Side-chain edits in a nanobody against a nuclear transport factor 2 family protein

The target is a nuclear transport factor 2 family protein from Actinomycetes.

Target sequence: MIRKSLAIAALAGLAVVPGTAHADISPAESAARAYIAALLSHNAANVPFAPDAHRVENGVPTGFSAADLRFQLEFGPQYRIITAIHDLTVTANGTHVDAHYWLDTGLFGVKLKTAEVTESFEVPGGLIKEIDATFV

Starting nanobody sequence: EVQLVESGGGLVQPGGSLTLSCAASGFTVSGKTMAWYRQAPGKKRELVAGIHGTGIKGYMDSVKGRFTISRDNAKNSVYLQMNSLRAEDTAVYYCATDVDIDGEFIMVWGQGTLVTVSS

Predicted complex (target, then binder):
Amino acid sequence: MIRKSLAIAALAGLAVVPGTAHADISPAESAARAYIAALLSHNAANVPFAPDAHRVENGVPTGFSAADLRFQLEFGPQYRIITAIHDLTVTANGTHVDAHYWLDTGLFGVKLKTAEVTESFEVPGGLIKEIDATFV
Amino acid sequence: EVQLVESGGGLVQPGGSLTLSCAASGFTVSGKTMAWYRQAPGKKRELVAGIHGTGIKGYMDSVKGRFTISRDNAKNSVYLQMNSLRAEDTAVYYCATDVDIDGEFIMVWGQGTLVTVSS
Repeated sequence: MIRKSLAIAALAGLAVVPGTAHADISPAESAARAYIAALLSHNAANVPFAPDAHRVENGVPTGFSAADLRFQLEFGPQYRIITAIHDLTVTANGTHVDAHYWLDTGLFGVKLKTAEVTESFEVPGGLIKEIDATFV
Repeated sequence: EVQLVESGGGLVQPGGSLTLSCAASGFTVSGKTMAWYRQAPGKKRELVAGIHGTGIKGYMDSVKGRFTISRDNAKNSVYLQMNSLRAEDTAVYYCATDVDIDGEFIMVWGQGTLVTVSS
């Protein structure tokens, strides 16, 4: 199986790795996966956010622009305690992406909490514009 | 016209210091989340430091204790003080933010300023 990163529209401007006309991963799915990966890596510089990206969590607005969201992902203490993401499923339908995963937190090797996350993304033109997360 | 202009880059020896400036025009930096990025040849862009709209500052791990971000609202500018520079800090440095103009967000990047750390 050939796995190639797709060109992410605005941030890639050009492909980060070779990847073109194939059905493995759409630009929308690739963008959503980049966001989810950044929750663990805290490397948000290349997450393909639209400038007006917004995030709602459990019905509450928590992110208000690309710059805001990148700052939170890179530097937010709430992300520094995330230790694992597991049982990830990602389903893309056009520019809409649904994701479901479990998110573990911990400090000093001690598990604190596991949350079930249901998350959706709107990714017009390959840029994440809306994020809606529900977690329990 | 909405613009960011970086300055202050140059050639410096390891252990040296530089101050980068990012001057904004066409919008105010007050209350905005402003960030410094860098990109070395053949490397992915990195988020180096940020100052949130609330004033909270953040730094990538490799620059903590060496770099300081600040905002001067009177000069409509953001700065990156870089101390104890290392060869691995060699990169083009950019400042960036998002600006909401009448409900339309745009991404604003500067042209970049080159920092070369070499003996």

All structures and effects described here are predicted by models, and none has been tested by experiment.

The first variant takes the starting nanobody as its parent and changes threonine 33 to histidine in CDR1, with isoleucine 106 to tryptophan and methionine 107 to aspartate in CDR3. Thr33 rests against the target's Ala67 and Phe71, while Met107 lies on the target's Pro51 and Ile106 grazes it. Predicted affinity decreases sharply, and the parent is kept. The variant has no reliable modelled pose. Crowding by the larger rings or loss of methionine packing could each contribute.

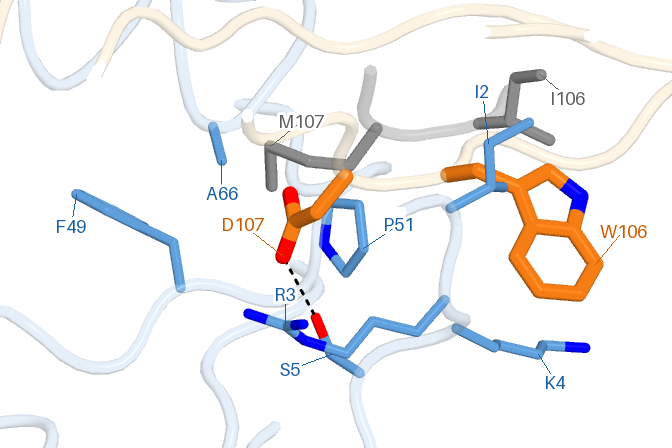
Methionine 107 to aspartate and isoleucine 106 to tryptophan near the target's Pro51 and Ala66, with old side chains gray, new ones orange and target residues blue. Each close-up shows one of several predicted models, with close polar atoms joined by dashes; the description keeps to bonds found in a majority of the models.

In CDR3, phenylalanine 105 to alanine removes a ring that contacts the target's loop residues Pro51, Asp52 and Ser65. The edit is predicted to impair binding and is dropped. The new contacts are uncertain, but in this parent a methyl group probably cannot replace the packing that the ring supplies.

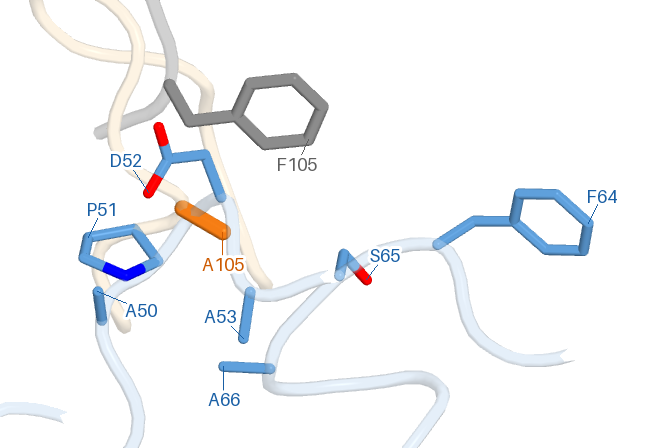
Phenylalanine 105 to alanine, overlaid on the parent's pose beside the target's Pro51, Asp52 and Ser65.

The next variant combines threonine 33 to glutamine, tyrosine 59 to asparagine in CDR2 and aspartate 98 to phenylalanine in CDR3. Thr33 meets the target's Ala67 and Phe71, and Tyr59 brushes its Phe75. Asp98 nestles against the target's Pro51, Ser65, Ala66 and Ala67, hydrogen bonding to the backbone of both alanines. This is a much poorer predicted binder, so the parent stays. No dependable pose emerges. Aspartate is well suited to accepting hydrogen bonds from backbone amides at the start of a helix, which phenylalanine cannot do, although the other edits may share the blame.

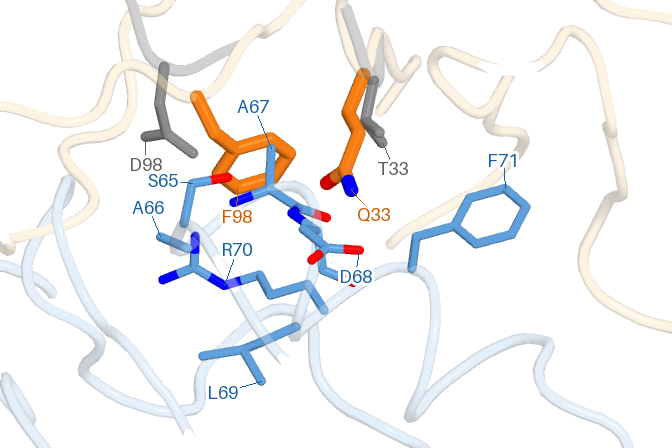
Aspartate 98 to phenylalanine and threonine 33 to glutamine, overlaid on the parent's pose near the target's Ala66, Ala67 and Phe71.

Aspartate 98 to phenylalanine is now paired with two CDR2 edits, histidine 52 to tyrosine and lysine 57 to phenylalanine. Asp98 makes the backbone bonds just described, His52 hydrogen bonds to the target's Asp68 and leans on its Phe71, and Lys57 only skims that ring. The variant is expected to be a far weaker binder and is set aside. It cannot be placed on the target with confidence. Replacing two hydrogen-bonding residues with bulkier ones is a plausible cause, but the individual effects cannot be separated.

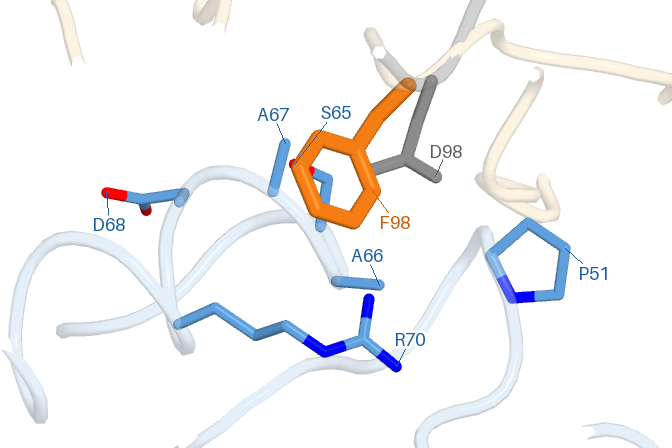
Aspartate 98 to phenylalanine, overlaid on the parent's pose by the target's Ser65, Ala66 and Ala67.

Phenylalanine 105 to methionine puts a flexible chain in place of the ring beside the target's Pro51, Asp52 and Ser65. Predicted affinity increases greatly, and this variant becomes the parent. Met105 keeps the contacts with Pro51 and Asp52 and gives up Ser65. The contacts alone do not explain the gain, though methionine may settle against these loops more easily than a rigid ring.

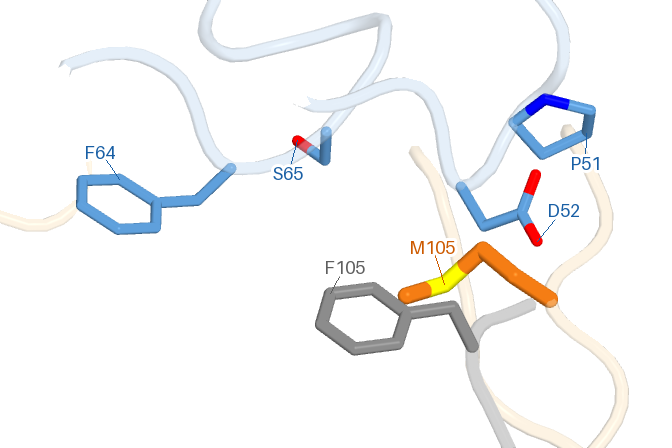
Phenylalanine 105 to methionine beside the target's Pro51, Asp52 and Ser65.

Glycine 50 to histidine and tyrosine 59 to phenylalanine in CDR2 come next, together with aspartate 102 to proline in CDR3. Gly50 lightly touches the target's Phe71 and Phe75, Tyr59 just reaches the latter, and Asp102 has no lasting contact. The combination is predicted to impair binding severely and is not carried forward. With no trustworthy pose, the cause is open: histidine may lack room next to the two target rings, or proline may distort CDR3.

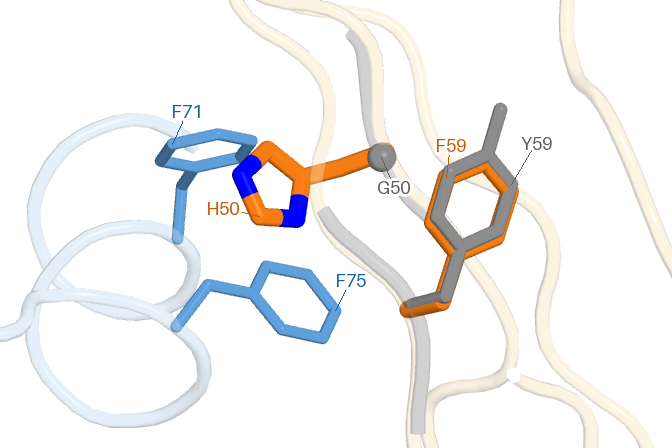
Glycine 50 to histidine and tyrosine 59 to phenylalanine, overlaid on the parent's pose with the target's Phe71 and Phe75.

Aspartate 102 to asparagine removes the charge from a CDR3 residue that has no stable partner on the target. Predicted affinity is essentially unchanged, and the parent is retained. Asn102 finds no partner either, which suggests that this charge matters little to the interface.

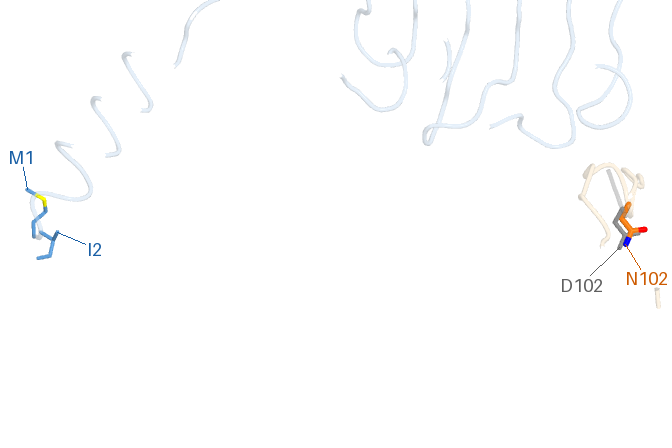
Aspartate 102 to asparagine, shown with the target's Met1 and Ile2.

Another variant changes glycine 58 to threonine in CDR2, aspartate 102 to tyrosine and isoleucine 106 to tyrosine. Gly58 makes glancing contact with the target's Phe71 and Phe75, as Ile106 does with its Pro51, while Asp102 touches nothing consistently. The result is a far poorer predicted binder, and the edits are discarded. Its position on the target is unresolved. Threonine might crowd the aromatic pair or disfavor a backbone shape that glycine allows, and the tyrosines cannot be ruled out.

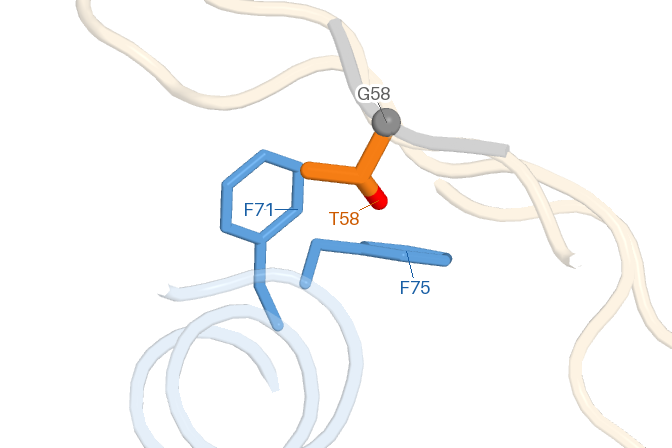
Glycine 58 to threonine, overlaid on the parent's pose next to the target's Phe71 and Phe75.

Glycine 53 to phenylalanine adds a ring at a CDR2 position with no regular target contact. The edit is predicted to improve binding, and it joins Met105 in the new parent. Phe53 lies against the target's Phe64 and Asp68. The likely benefit is extra buried surface, with one aromatic side chain meeting another where glycine offers nothing.

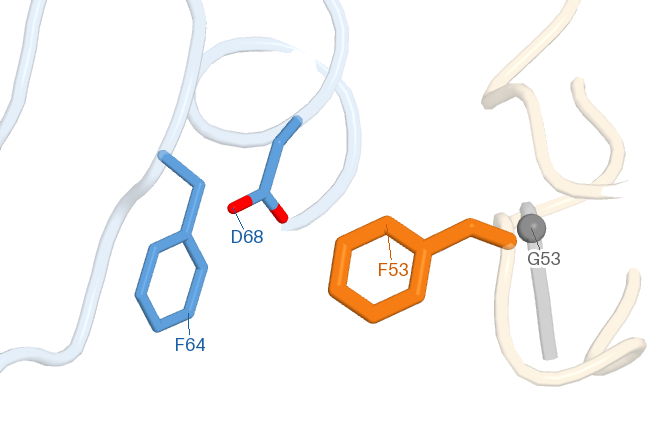
Glycine 53 to phenylalanine with the target's Phe64 and Asp68.

Threonine 33 to tyrosine, isoleucine 56 to arginine and methionine 105 to glycine together alter all three CDRs. In this parent, Thr33 sits against the target's Ala67, Asp68 and Phe71, Ile56 grazes its Phe71, and Met105 covers its Pro51 and Asp52. Predicted affinity decreases steeply, so the parent stands. The modelled complex is too uncertain to show new contacts. Tyrosine may be too large to fit against the helix, though the added charge and the loss of methionine could also matter.

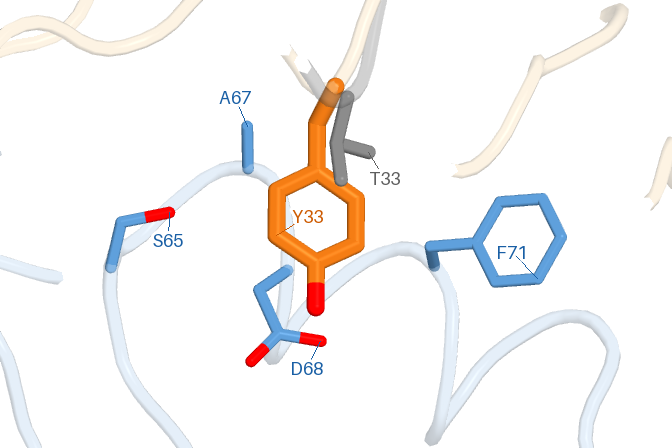
Threonine 33 to tyrosine, overlaid on the parent's pose near the target's Ala67, Asp68 and Phe71.

Threonine 33 to valine swaps a hydroxyl for a methyl group on the side chain facing the target's Ala67, Asp68 and Phe71. The variant is expected to bind about as well as the parent, which keeps threonine. Val33 touches the same residues, while the binder's Phe53 loses contact with the target's Phe64. Compact shape seems to count for more than the hydroxyl here. That fits the poor predictions with histidine, glutamine and tyrosine, although each of those comes with other edits.

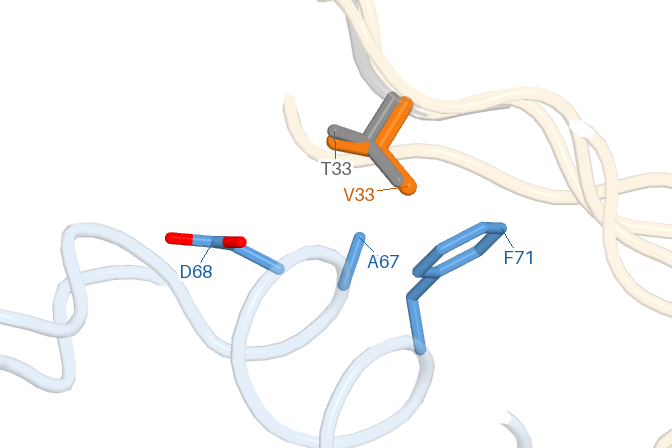
Threonine 33 to valine beside the target's Ala67, Asp68 and Phe71.

Within CDR3, isoleucine 101 to valine is combined with methionine 105 to lysine and methionine 107 to glutamate. Ile101 has no persistent contact, Met105 rests on the target's Pro51 and Asp52, and Met107 now only brushes its Pro51, Ala66 and Arg70. This variant is expected to be a stronger binder, and all three edits pass into the parent. Glu107 sits against Pro51 and forms a salt bridge with Arg70, while Lys105 reaches the target's Ser65 as well as Pro51 and Asp52. Val101 gains no steady contact, and the binder's Asp98 no longer rests on Pro51. The new charge pair is an appealing explanation, but no variant isolates it.

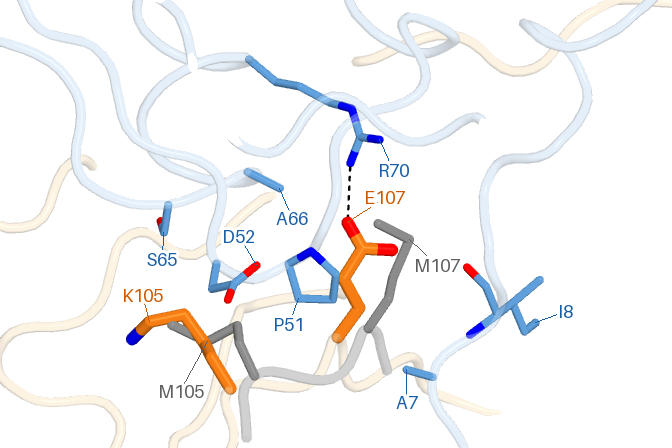
Methionine 107 to glutamate and methionine 105 to lysine among the target's Pro51, Asp52, Ser65 and Arg70.

Glycine 50 to proline alters the CDR2 residue lying just within reach of the target's Phe71 and Phe75. Predicted affinity decreases greatly, and glycine is kept. Pro50 presses on both rings and the binder's Ile56 closes in on Phe71. However, the binder's Thr33 loses the target's Asp68 and Phe71, and Phe53 of the binder loses the target's Phe64. Proline probably shifts the way the nanobody sits, so that local packing comes at the cost of contacts elsewhere. A need for minimal bulk would also fit the earlier histidine variant.

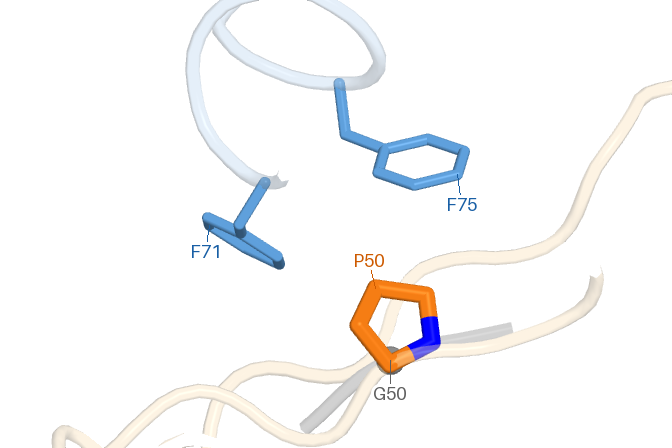
Glycine 50 to proline beside the target's Phe71 and Phe75.

Isoleucine 56 to leucine moves the branch point of a CDR2 side chain that skims the target's Phe71. Predicted binding stays about level, and the parent is unchanged. Leu56 touches the ring just as lightly, as might be expected of a similar residue at the rim. A new contact between the binder's Ile106 and the target's Ile2 brings no evident benefit.

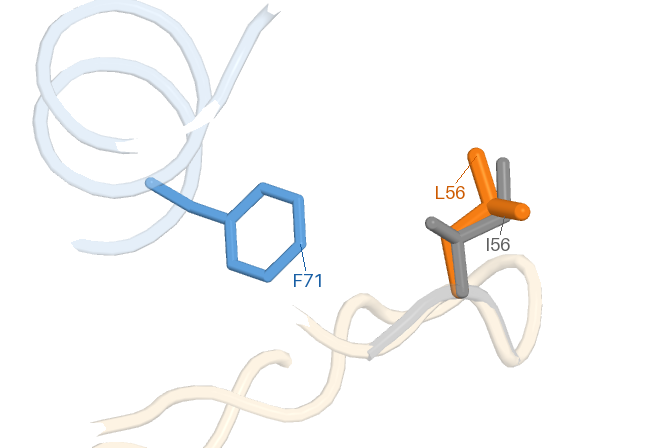
Isoleucine 56 to leucine near the target's Phe71.

Histidine 52 to arginine is made along with lysine 105 to arginine and glutamate 107 to aspartate. His52 bonds to the target's Asp68 and contacts its Phe71. Lys105 lies along the target's Pro51, Asp52 and Ser65, and Glu107 touches its Pro51 and pairs with its Arg70. The variant is a much poorer predicted binder and is not adopted. No convincing pose is found. Arginine may not fit where histidine does, and aspartate may be too short for the salt bridge, but neither idea is tested alone.

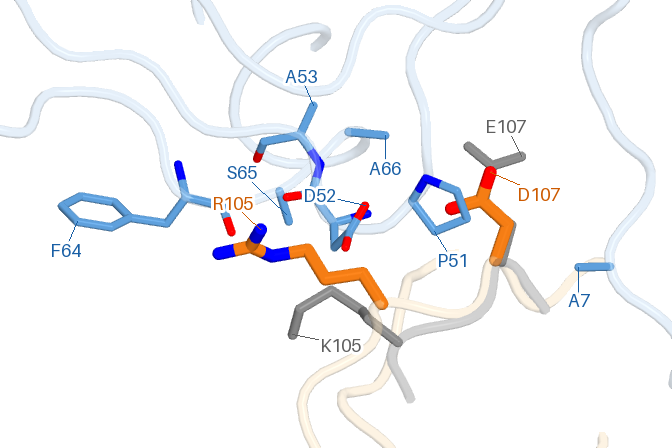
Lysine 105 to arginine and glutamate 107 to aspartate, overlaid on the parent's pose by the target's Pro51, Asp52 and Ser65.

Lysine 105 to alanine shortens the side chain running past the target's Pro51, Asp52 and Ser65. Predicted affinity hardly changes, and lysine stays. Ala105 still contacts Pro51 and Asp52. The binder's Asp98 regains Pro51 as its Glu107 loses that contact, and its Arg45 is no longer close to the like-charged Arg70 of the target. These shifts may offset one another. Since alanine is predicted to do worse than phenylalanine in the starting design, the value of a long side chain here appears to depend on its neighbors.

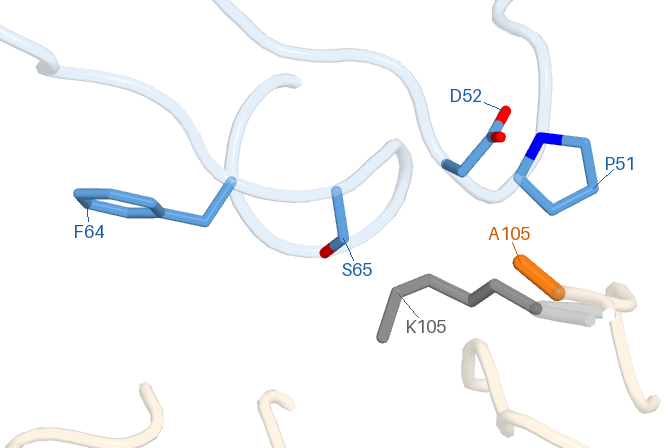
Lysine 105 to alanine beside the target's Pro51, Asp52 and Ser65.

The best design overall differs from the start by glycine 53 to phenylalanine, isoleucine 101 to valine, phenylalanine 105 to lysine and methionine 107 to glutamate. It is expected to be a far stronger binder than the start, and its interface is modelled with confidence.

Final nanobody sequence: EVQLVESGGGLVQPGGSLTLSCAASGFTVSGKTMAWYRQAPGKKRELVAGIHFTGIKGYMDSVKGRFTISRDNAKNSVYLQMNSLRAEDTAVYYCATDVDVDGEKIEVWGQGTLVTVSS

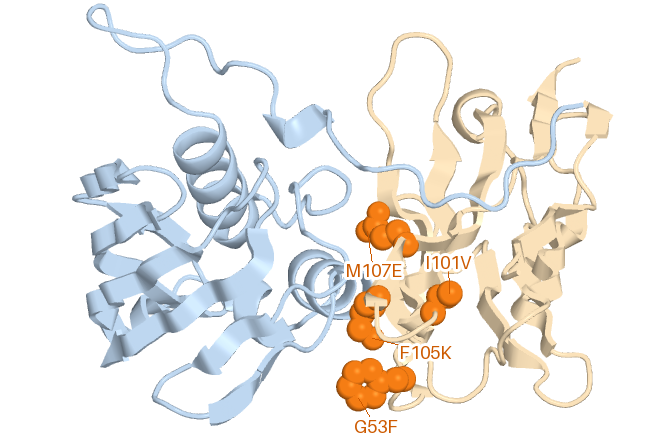
The whole final complex, with the target pale blue, the binder pale orange and the side chains that differ from the start as orange spheres.

Against this target, the predictions favor a close fit along the helical surface from Ala66 to Phe75. On the binder, that means a compact threonine or valine at position 33, His52 hydrogen bonding to the target's Asp68, and Asp98 bonding to the target's Ser65 and the backbone of its Ala66 and Ala67. The evidence for His52 and Asp98 comes from their contacts and from combined edits. The unedited framework also takes part: Tyr37 meets the target's Ala45, Arg45 bonds to the target's Ala45 and Asn46, Leu47 lies on the target's Arg70, Glu74 and Phe75, and Asp61 pairs with the target's Arg80.

Around this core, the predictions favor phenylalanine at binder position 53 to reach the target's Phe64, and probably glutamate at 107 to pair with its Arg70. Binder position 105 does better with methionine than phenylalanine, and accepts lysine or alanine in the final setting. Conservative edits at 56 and 102 make little difference. The predictions argue against proline in place of the binder's Gly50 and, less certainly, against added bulk at positions 33, 50, 52, 58 and 98.